Engineer: The target is the bacterial nitrate/nitrite response regulator NarL: MATRPGSIDELTPREMDVLRLLGQGLPNRQIAARLDINERTVKYHVSAILAKLEASNRTEAIMRAIERGLITLEG

The starting minibinder is: SNRTERAVLLLEARQAERLSPEQRRRLVERVRRYLRRVLARSGSRSPASNEREVERFARLLERADPREFGRLVRVFVDAAAADEDDDD

The predicted pose of the binder on its target:
């Protein structure tokens, strides 16, 4: 099976937590503080998110996530 | 500097509901210039790829209602700054 319906479920729950904070525009150090993990672990999660969303940077990843309905904007 | 321009853009984004359509169009153009500069500094992608990303963002802004417009500007300006800060 080369493909799966709803492939966005490839993001882990922790990656979704990180993605939501990326969508708030937070830098890695602030994401790390919010999740009570070290910044290197955040960088690892960000890299995985970029790969799964086929994005080159966090700005592109956020745009793709919004376009796909994975996150919503906070007011 | 990028920090100064970021601060100005964020201030205007907070007032986006009060901006006229013409003022919002001008803000979009300033955001495009800001994103081009910040993405170019990262150096990890081609100029053509950066331009496509900026154009996608501009299209989202053009279709957004006034409240969503301000949130989009804030989120993307902050995300671009975070990309610059978080590079190794």
């Amino acid at each position: 099976m080369a493909t799966r319906p709803g492939s966005i479920d490839e993001l882990t729950p922790r990656e979704m937590d990180v993605l939501r904070l990326l969508g708030q525009g937070l830098p890695n150090r602030q994401i790390a503080a919010r999740l009570d993990i070290n910044e290197r672990t955040v960088k690892y999660h960000v890299s995985a998110i970029l790969a799964k969303l086929e994005a080159s940077n966090r700005t592109e990843a956020i745009m793709r996530a919004i376009e796909r309905g994975l996150i919503t904007l906070e007011g | 500097s990028n920090r100064t321009e970021r601060a100005v853009l964020l201030l205007e984004a907070r007032q986006a509901e009060r901006l006229s359509p013409e003022q919002r169009r001008r803000l979009v153009e300033r955001v495009r210039r800001y994103l081009r500069r910040v993405l170019a500094r990262s150096g990890s992608r081609s100029p053509a790829s950066n331009e496509r990303e900026v154009e996608r963002f501009a299209r989202l802004l053009e279709r957004a209602d006034p409240r969503e417009f301000g949130r989009l500007v804030r989120v993307f300006v902050d995300a671009a700054a975070a990309d610059e800060d978080d590079d190794d």

Analyst: All structures and binding changes here are predicted, not measured.

Engineer: Would R71G/D88E in the binder help or hurt the interaction?

Analyst: Hurt, by prediction, with no credible complex emerging. Arg71, in binder helix 4, lies against the target's Leu73, Glu74 and Gly75, whereas tail residue Asp88 only grazes its Lys43. Glycine removes that packing and may loosen the helix.

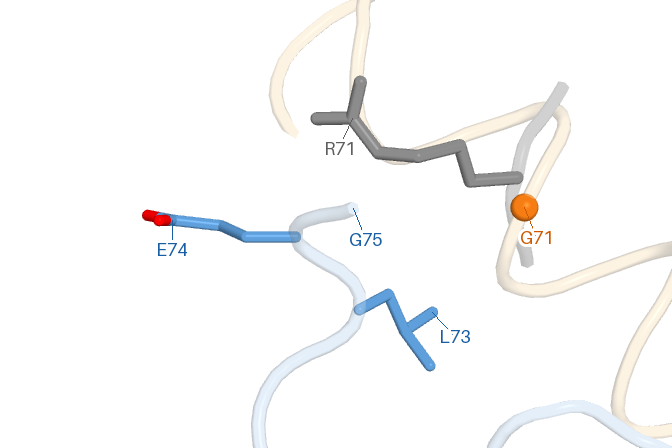
R71G beside target Leu73, Glu74 and Gly75, with the old side chain gray, the new orange and target residues blue. These views use one predicted model apiece and draw its polar contacts as dashes; some don't hold up in repeat predictions, and the text doesn't count them.

Engineer: What's the likely effect of L72S?

Analyst: Likely a loss in binding, with no reliable pose. Binder Leu72, in helix 4, meets target Leu73, and small, polar serine is probably a poor partner for that greasy side chain.

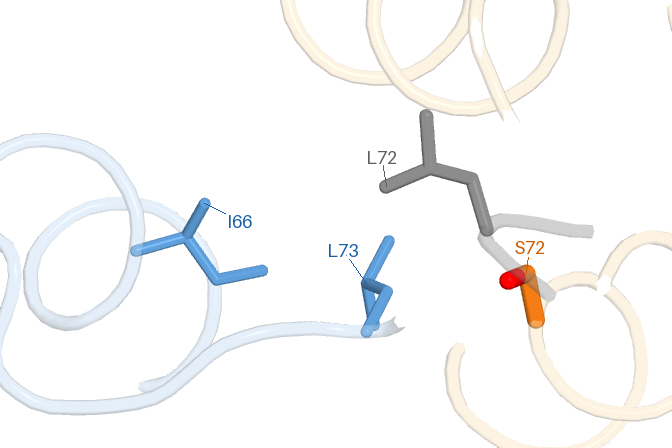
L72S near target Ile66 and Leu73.

Engineer: What's L39N/A80P likely to do to binding?

Analyst: Likely diminish it; the binder finds no convincing placement. Its Leu39, in helix 2, hardly reaches target Asn57, but its Ala80 backbone hydrogen-bonds to target Thr59. Proline could distort helix 4 there.

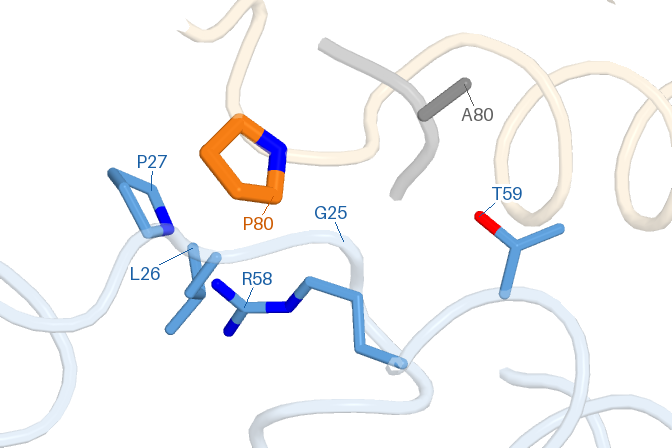
A80P, overlaid on the earlier pose, near target Arg58 and Thr59.

Engineer: Is E68Q/F76S/A82S expected to keep, gain or lose binding?

Analyst: Likely to lose it, with the pose uncertain. In binder helix 4, Glu68 has no stable partner, Phe76 covers target Thr59, Ile62 and Met63, and Ala82 touches target Pro27 and Arg58. I suspect the lost aromatic ring, though it isn't isolated.

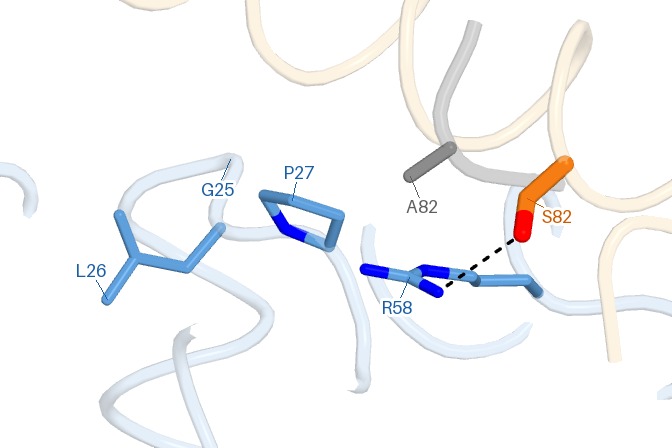
A82S near target Pro27 and Arg58.

Engineer: If we make L39R/A80V/A82L, do we lose affinity?

Analyst: No, predicted affinity is about the same. Binder Arg39 stays peripheral, Val80 keeps the backbone bond to target Thr59, and Leu82 still meets target Pro27 and Arg58, suggesting room for bulk. Binder Arg45 loses target Ser56 and Glu60, and binder Glu53 loses a hydrogen bond. The starting sequence remains the working design.

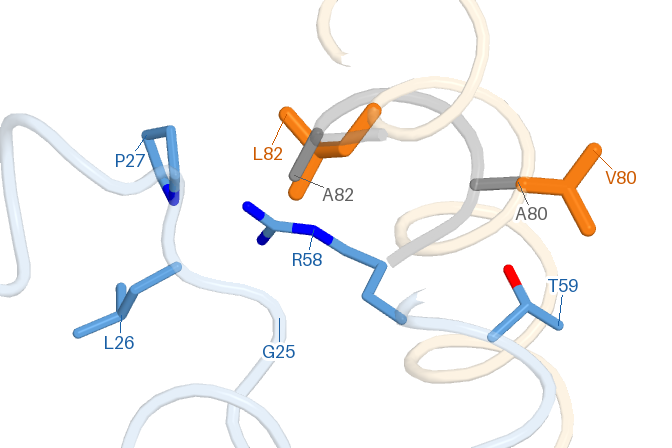
A82L and A80V near target Pro27, Arg58 and Thr59.

Engineer: Would A82V/D86Q help or hurt?

Analyst: Neither, really, as modelled, so we leave it. Binder Val82 keeps alanine's partners. In the tail, Gln86 gives up aspartate's contacts with target Pro27, Asn28 and Arg58, but also escapes the like charge of target Glu39, which may compensate.

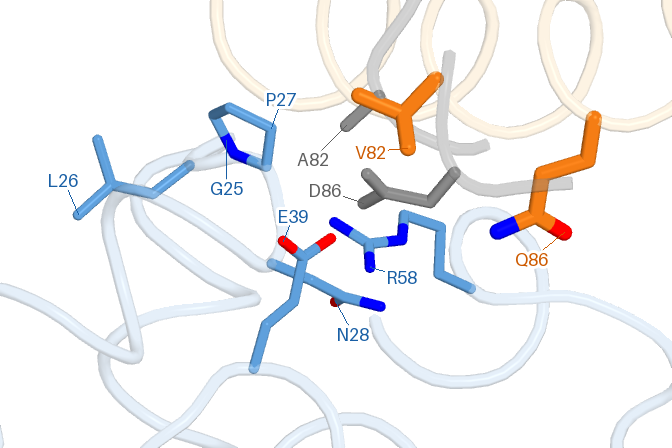
A82V and D86Q near target Pro27, Asn28, Glu39 and Arg58.

Engineer: What's the likely effect of F57Y/R71M?

Analyst: Likely a loss, without a trustworthy pose. Tyrosine adds a hydroxyl where Phe57, in binder helix 3, meets hydrophobic target Met63. Methionine removes the binder's positive charge near target Glu74. Either could be responsible.

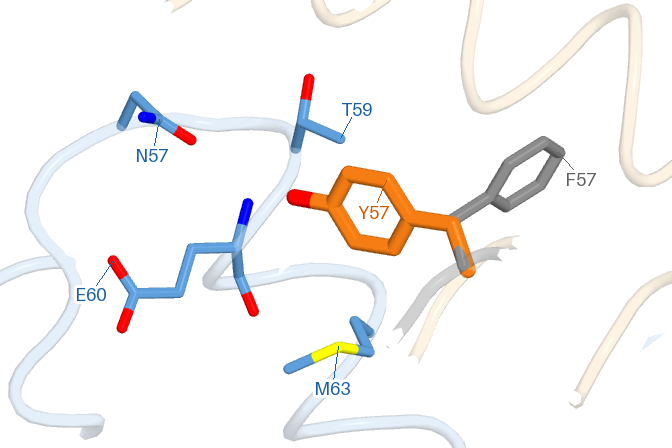
F57Y near target Thr59 and Met63.

Engineer: What's F57Q/L72F likely to do?

Analyst: Likely diminish binding, and no dependable complex forms. Glutamine puts a polar amide by target Met63, while phenylalanine enlarges the binder side chain facing target Leu73. Their effects can't be separated here.

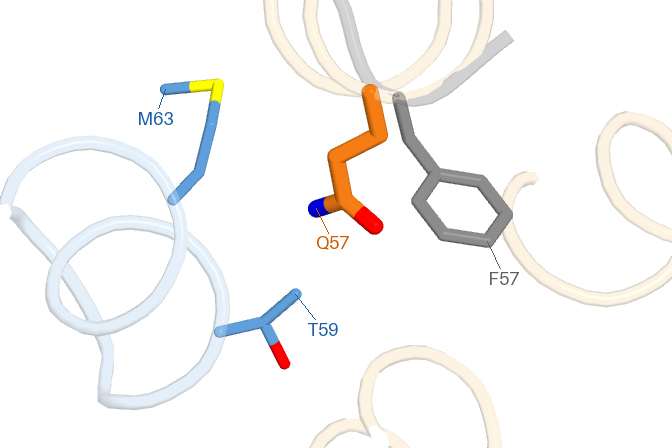
F57Q near target Thr59 and Met63.

Engineer: Should R56I/E68Y/D83E keep, gain or lose binding?

Analyst: Likely lose it, with the docking unresolved. Binder Arg56, in helix 3, leans on target Met63, while Glu68 is free. Asp83, in helix 4, hydrogen-bonds to target Arg58 and Thr59 and pairs with the arginine's charge. Glutamate may be too long for that network, though the other substitutions could contribute.

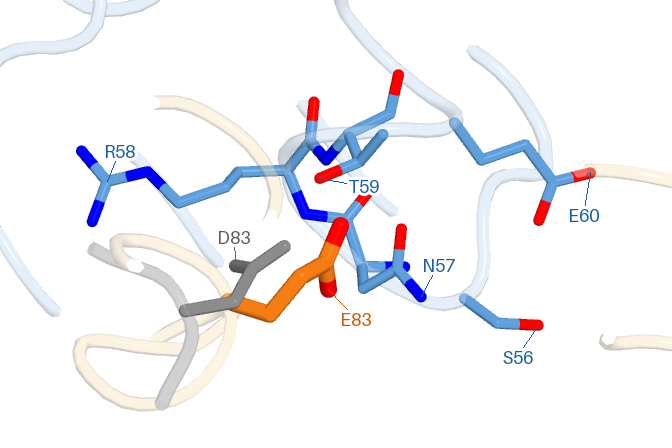
D83E, overlaid on the earlier pose, near target Asn57, Arg58 and Thr59.

Engineer: With E53D/R56K/R71Q, do we lose affinity?

Analyst: No, computed affinity is roughly kept, and the working design stands. Binder Asp53, in helix 3, loses a backbone hydrogen bond to target Glu60 yet still sets acid against acid. Lys56 holds target Met63 and Gln71 holds target Leu73, so neither arginine appears essential.

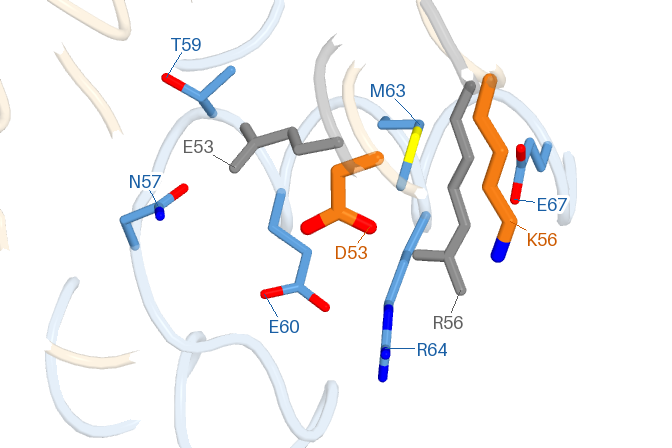
E53D and R56K near target Glu60, Met63 and Arg64.

Engineer: Would S49R/E53T help or hurt?

Analyst: Help, and the predicted gain is large. In binder helix 3, Ser49 has no lasting contact, but arginine bonds to the backbone of target Glu54, touches Ser56 and takes over the Glu60 salt bridge from binder Arg45. Neutral Thr53 touches target Glu60 without repelling it. Both plausibly suit this acidic spot, and the mutant becomes the working design.

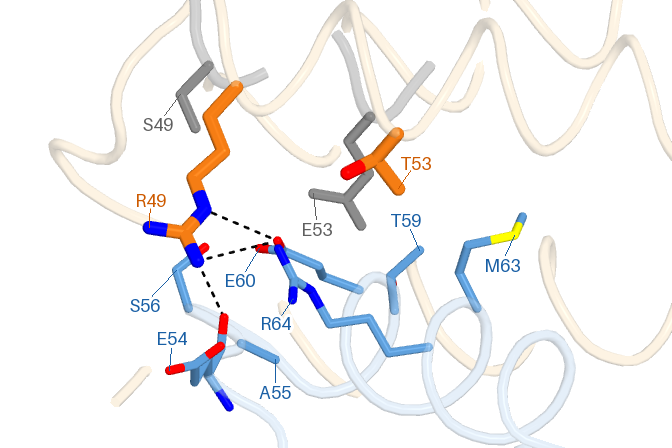
E53T and S49R near target Glu54, Ser56 and Glu60.

Engineer: What's the likely effect of E68A/L72F/A82L?

Analyst: Likely a gain, and all three carry forward. Binder Ala68 now touches target Glu74, which glutamate might have repelled. Phe72 spans target Leu73 and Glu74, and Leu82 keeps target Pro27 and Arg58. Broader packing may outweigh the salt bridges that binder Asp83 and Asp86 lose to Arg58.

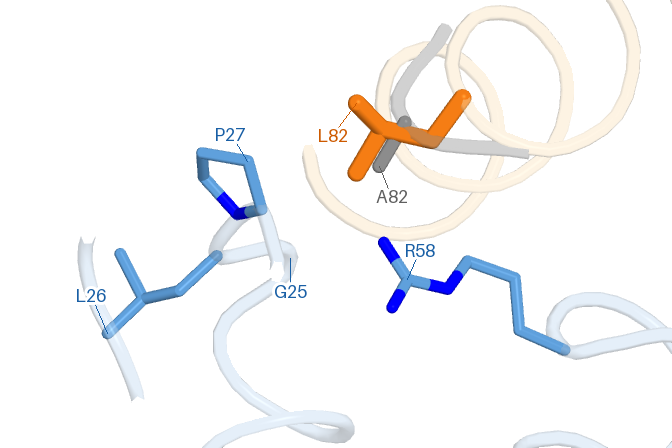
A82L near target Pro27 and Arg58.

Engineer: What's R49A likely to do?

Analyst: Likely diminish binding. Alanine reaches neither target Glu54 nor Glu60. Binder Arg45 regains the Glu60 bridge, apparently without making up the difference. This single substitution shows that Arg49 itself contributes in the model.

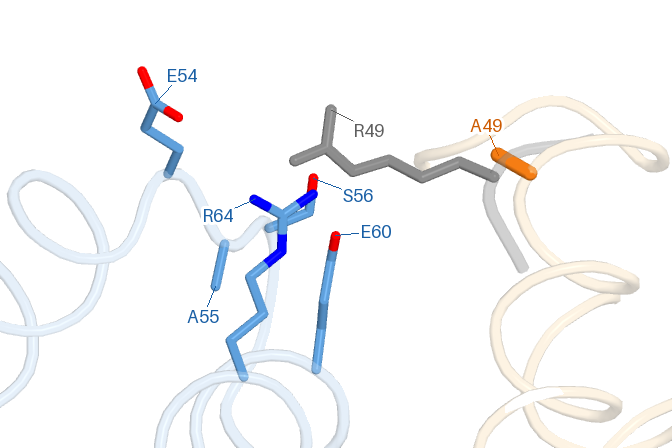
R49A near target Glu54 and Glu60.

Engineer: Is A64S/F72P/R74K expected to keep, gain or lose binding?

Analyst: Likely to lose it. Binder Ser64, in a loop, drops a faint contact with target Glu74. Pro72 retains only target Leu73 and may bend helix 4. In that helix, Lys74 lacks arginine's hydrogen bond to the backbone of target Gln24.

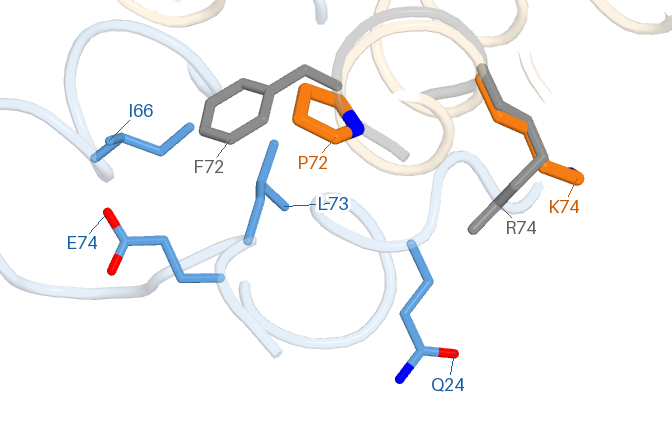
F72P and R74K near target Gln24, Leu73 and Glu74.

Engineer: If we make F57V, do we lose affinity?

Analyst: No, we're predicted to gain it, so Val57 joins the working design. Binder Phe57 no longer has a steady contact in this background, whereas valine nestles against target Met63. Binder loop residue Arg45 also gains hydrogen bonds to target Ser56 and Asn57. A compact hydrophobic group may let the helix settle better.

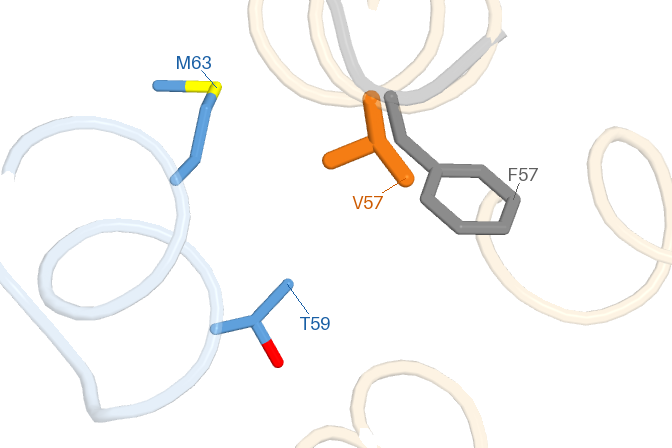
F57V near target Thr59 and Met63.

Engineer: Would V57A/D65N/F76V help or hurt?

Analyst: Hurt badly, by prediction. Binder Ala57 scarcely reaches target Met63, and Val76 keeps Met63 but loses Ile62 and Ile66. Binder Arg45's hydrogen bonds go too. Asn65 removes a loop charge near target Glu74, but thinner hydrophobic packing probably dominates.

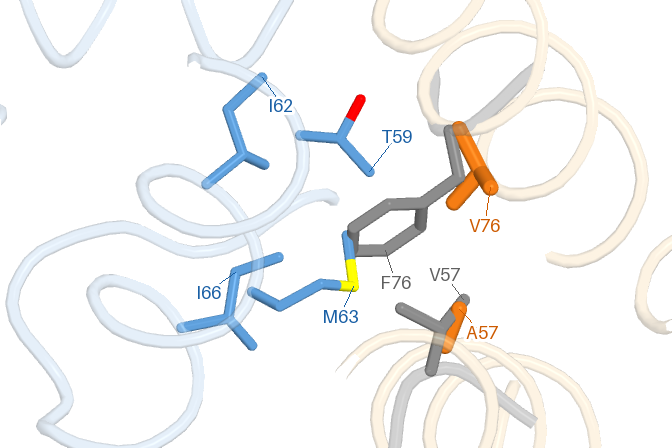
F76V and V57A near target Ile62, Met63 and Ile66.

Engineer: What's the likely effect of R45A/R49E/F72L?

Analyst: Likely a loss. Replacing both binder arginines removes their salt bridges to target Glu60 and their hydrogen bonds to Glu54, Ser56 and Asn57, and brings a negative charge toward an acidic patch. Binder Leu72 keeps target Leu73 but misses Glu74.

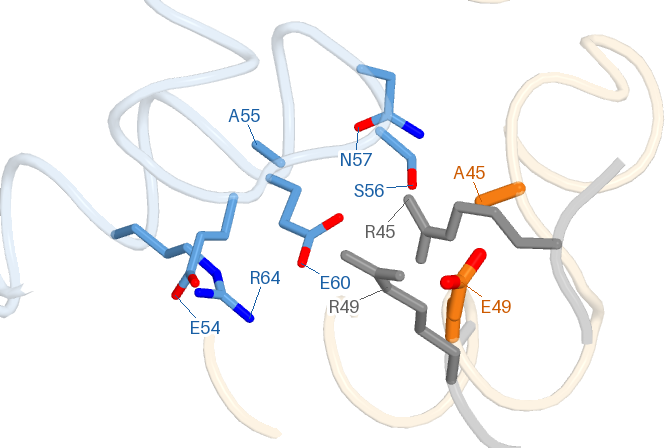
R45A and R49E near target Glu54, Ser56, Asn57 and Glu60.

Engineer: What's L60V/A68V likely to do?

Analyst: Likely diminish binding sharply. Leu60, in binder helix 3, rests on target Met63 and Ile66, while shorter valine only brushes Ile66 and Glu67. Binder Val68 still touches target Glu74, so lost reach at position 60 is the likelier cause, though it isn't isolated.

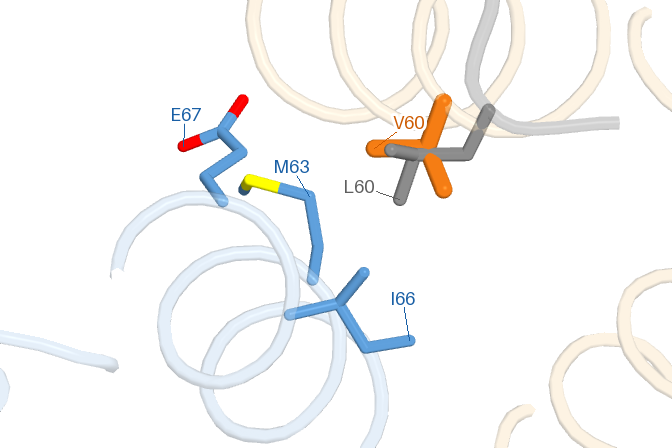
L60V near target Met63, Ile66 and Glu67.

Engineer: Which design is best overall?

Analyst: The one carrying S49R/E53T/F57V/E68A/L72F/A82L, with a confidently modelled interface and predicted binding far better than the start: SNRTERAVLLLEARQAERLSPEQRRRLVERVRRYLRRVLARSGSRSPARNERTVERVARLLERADPRAFGRFVRVFVDAAALDEDDDD

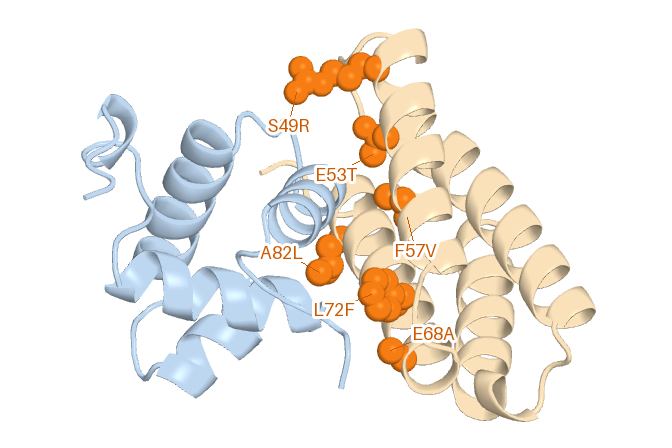
The final complex, with the target pale blue, the binder pale orange and changed side chains as orange spheres.

Engineer: What does this target want from a binder?

Analyst: The predictions favor hydrophobic cover over the target's Ile62, Met63 and Ile66, from compact Val57, longer Leu60 and aromatic Phe76 on the binder. Binder Phe72 and Val75 extend that cover to target Leu73, with Ala68 beside target Glu74.

Around target Glu60, they favor positive charge from binder Arg49 and Arg45, and a neutral residue at 53. Binder Asp83 and the Ala80 backbone supply hydrogen bonds around target Arg58 and Thr59, while binder position 82 accepts alanine, valine or leucine.

They argue against acids facing target Glu60, serine at binder position 72 and, less certainly because those substitutions come in combinations, prolines in helix 4, polar groups or alanine at 57, and smaller side chains at 60 or 76.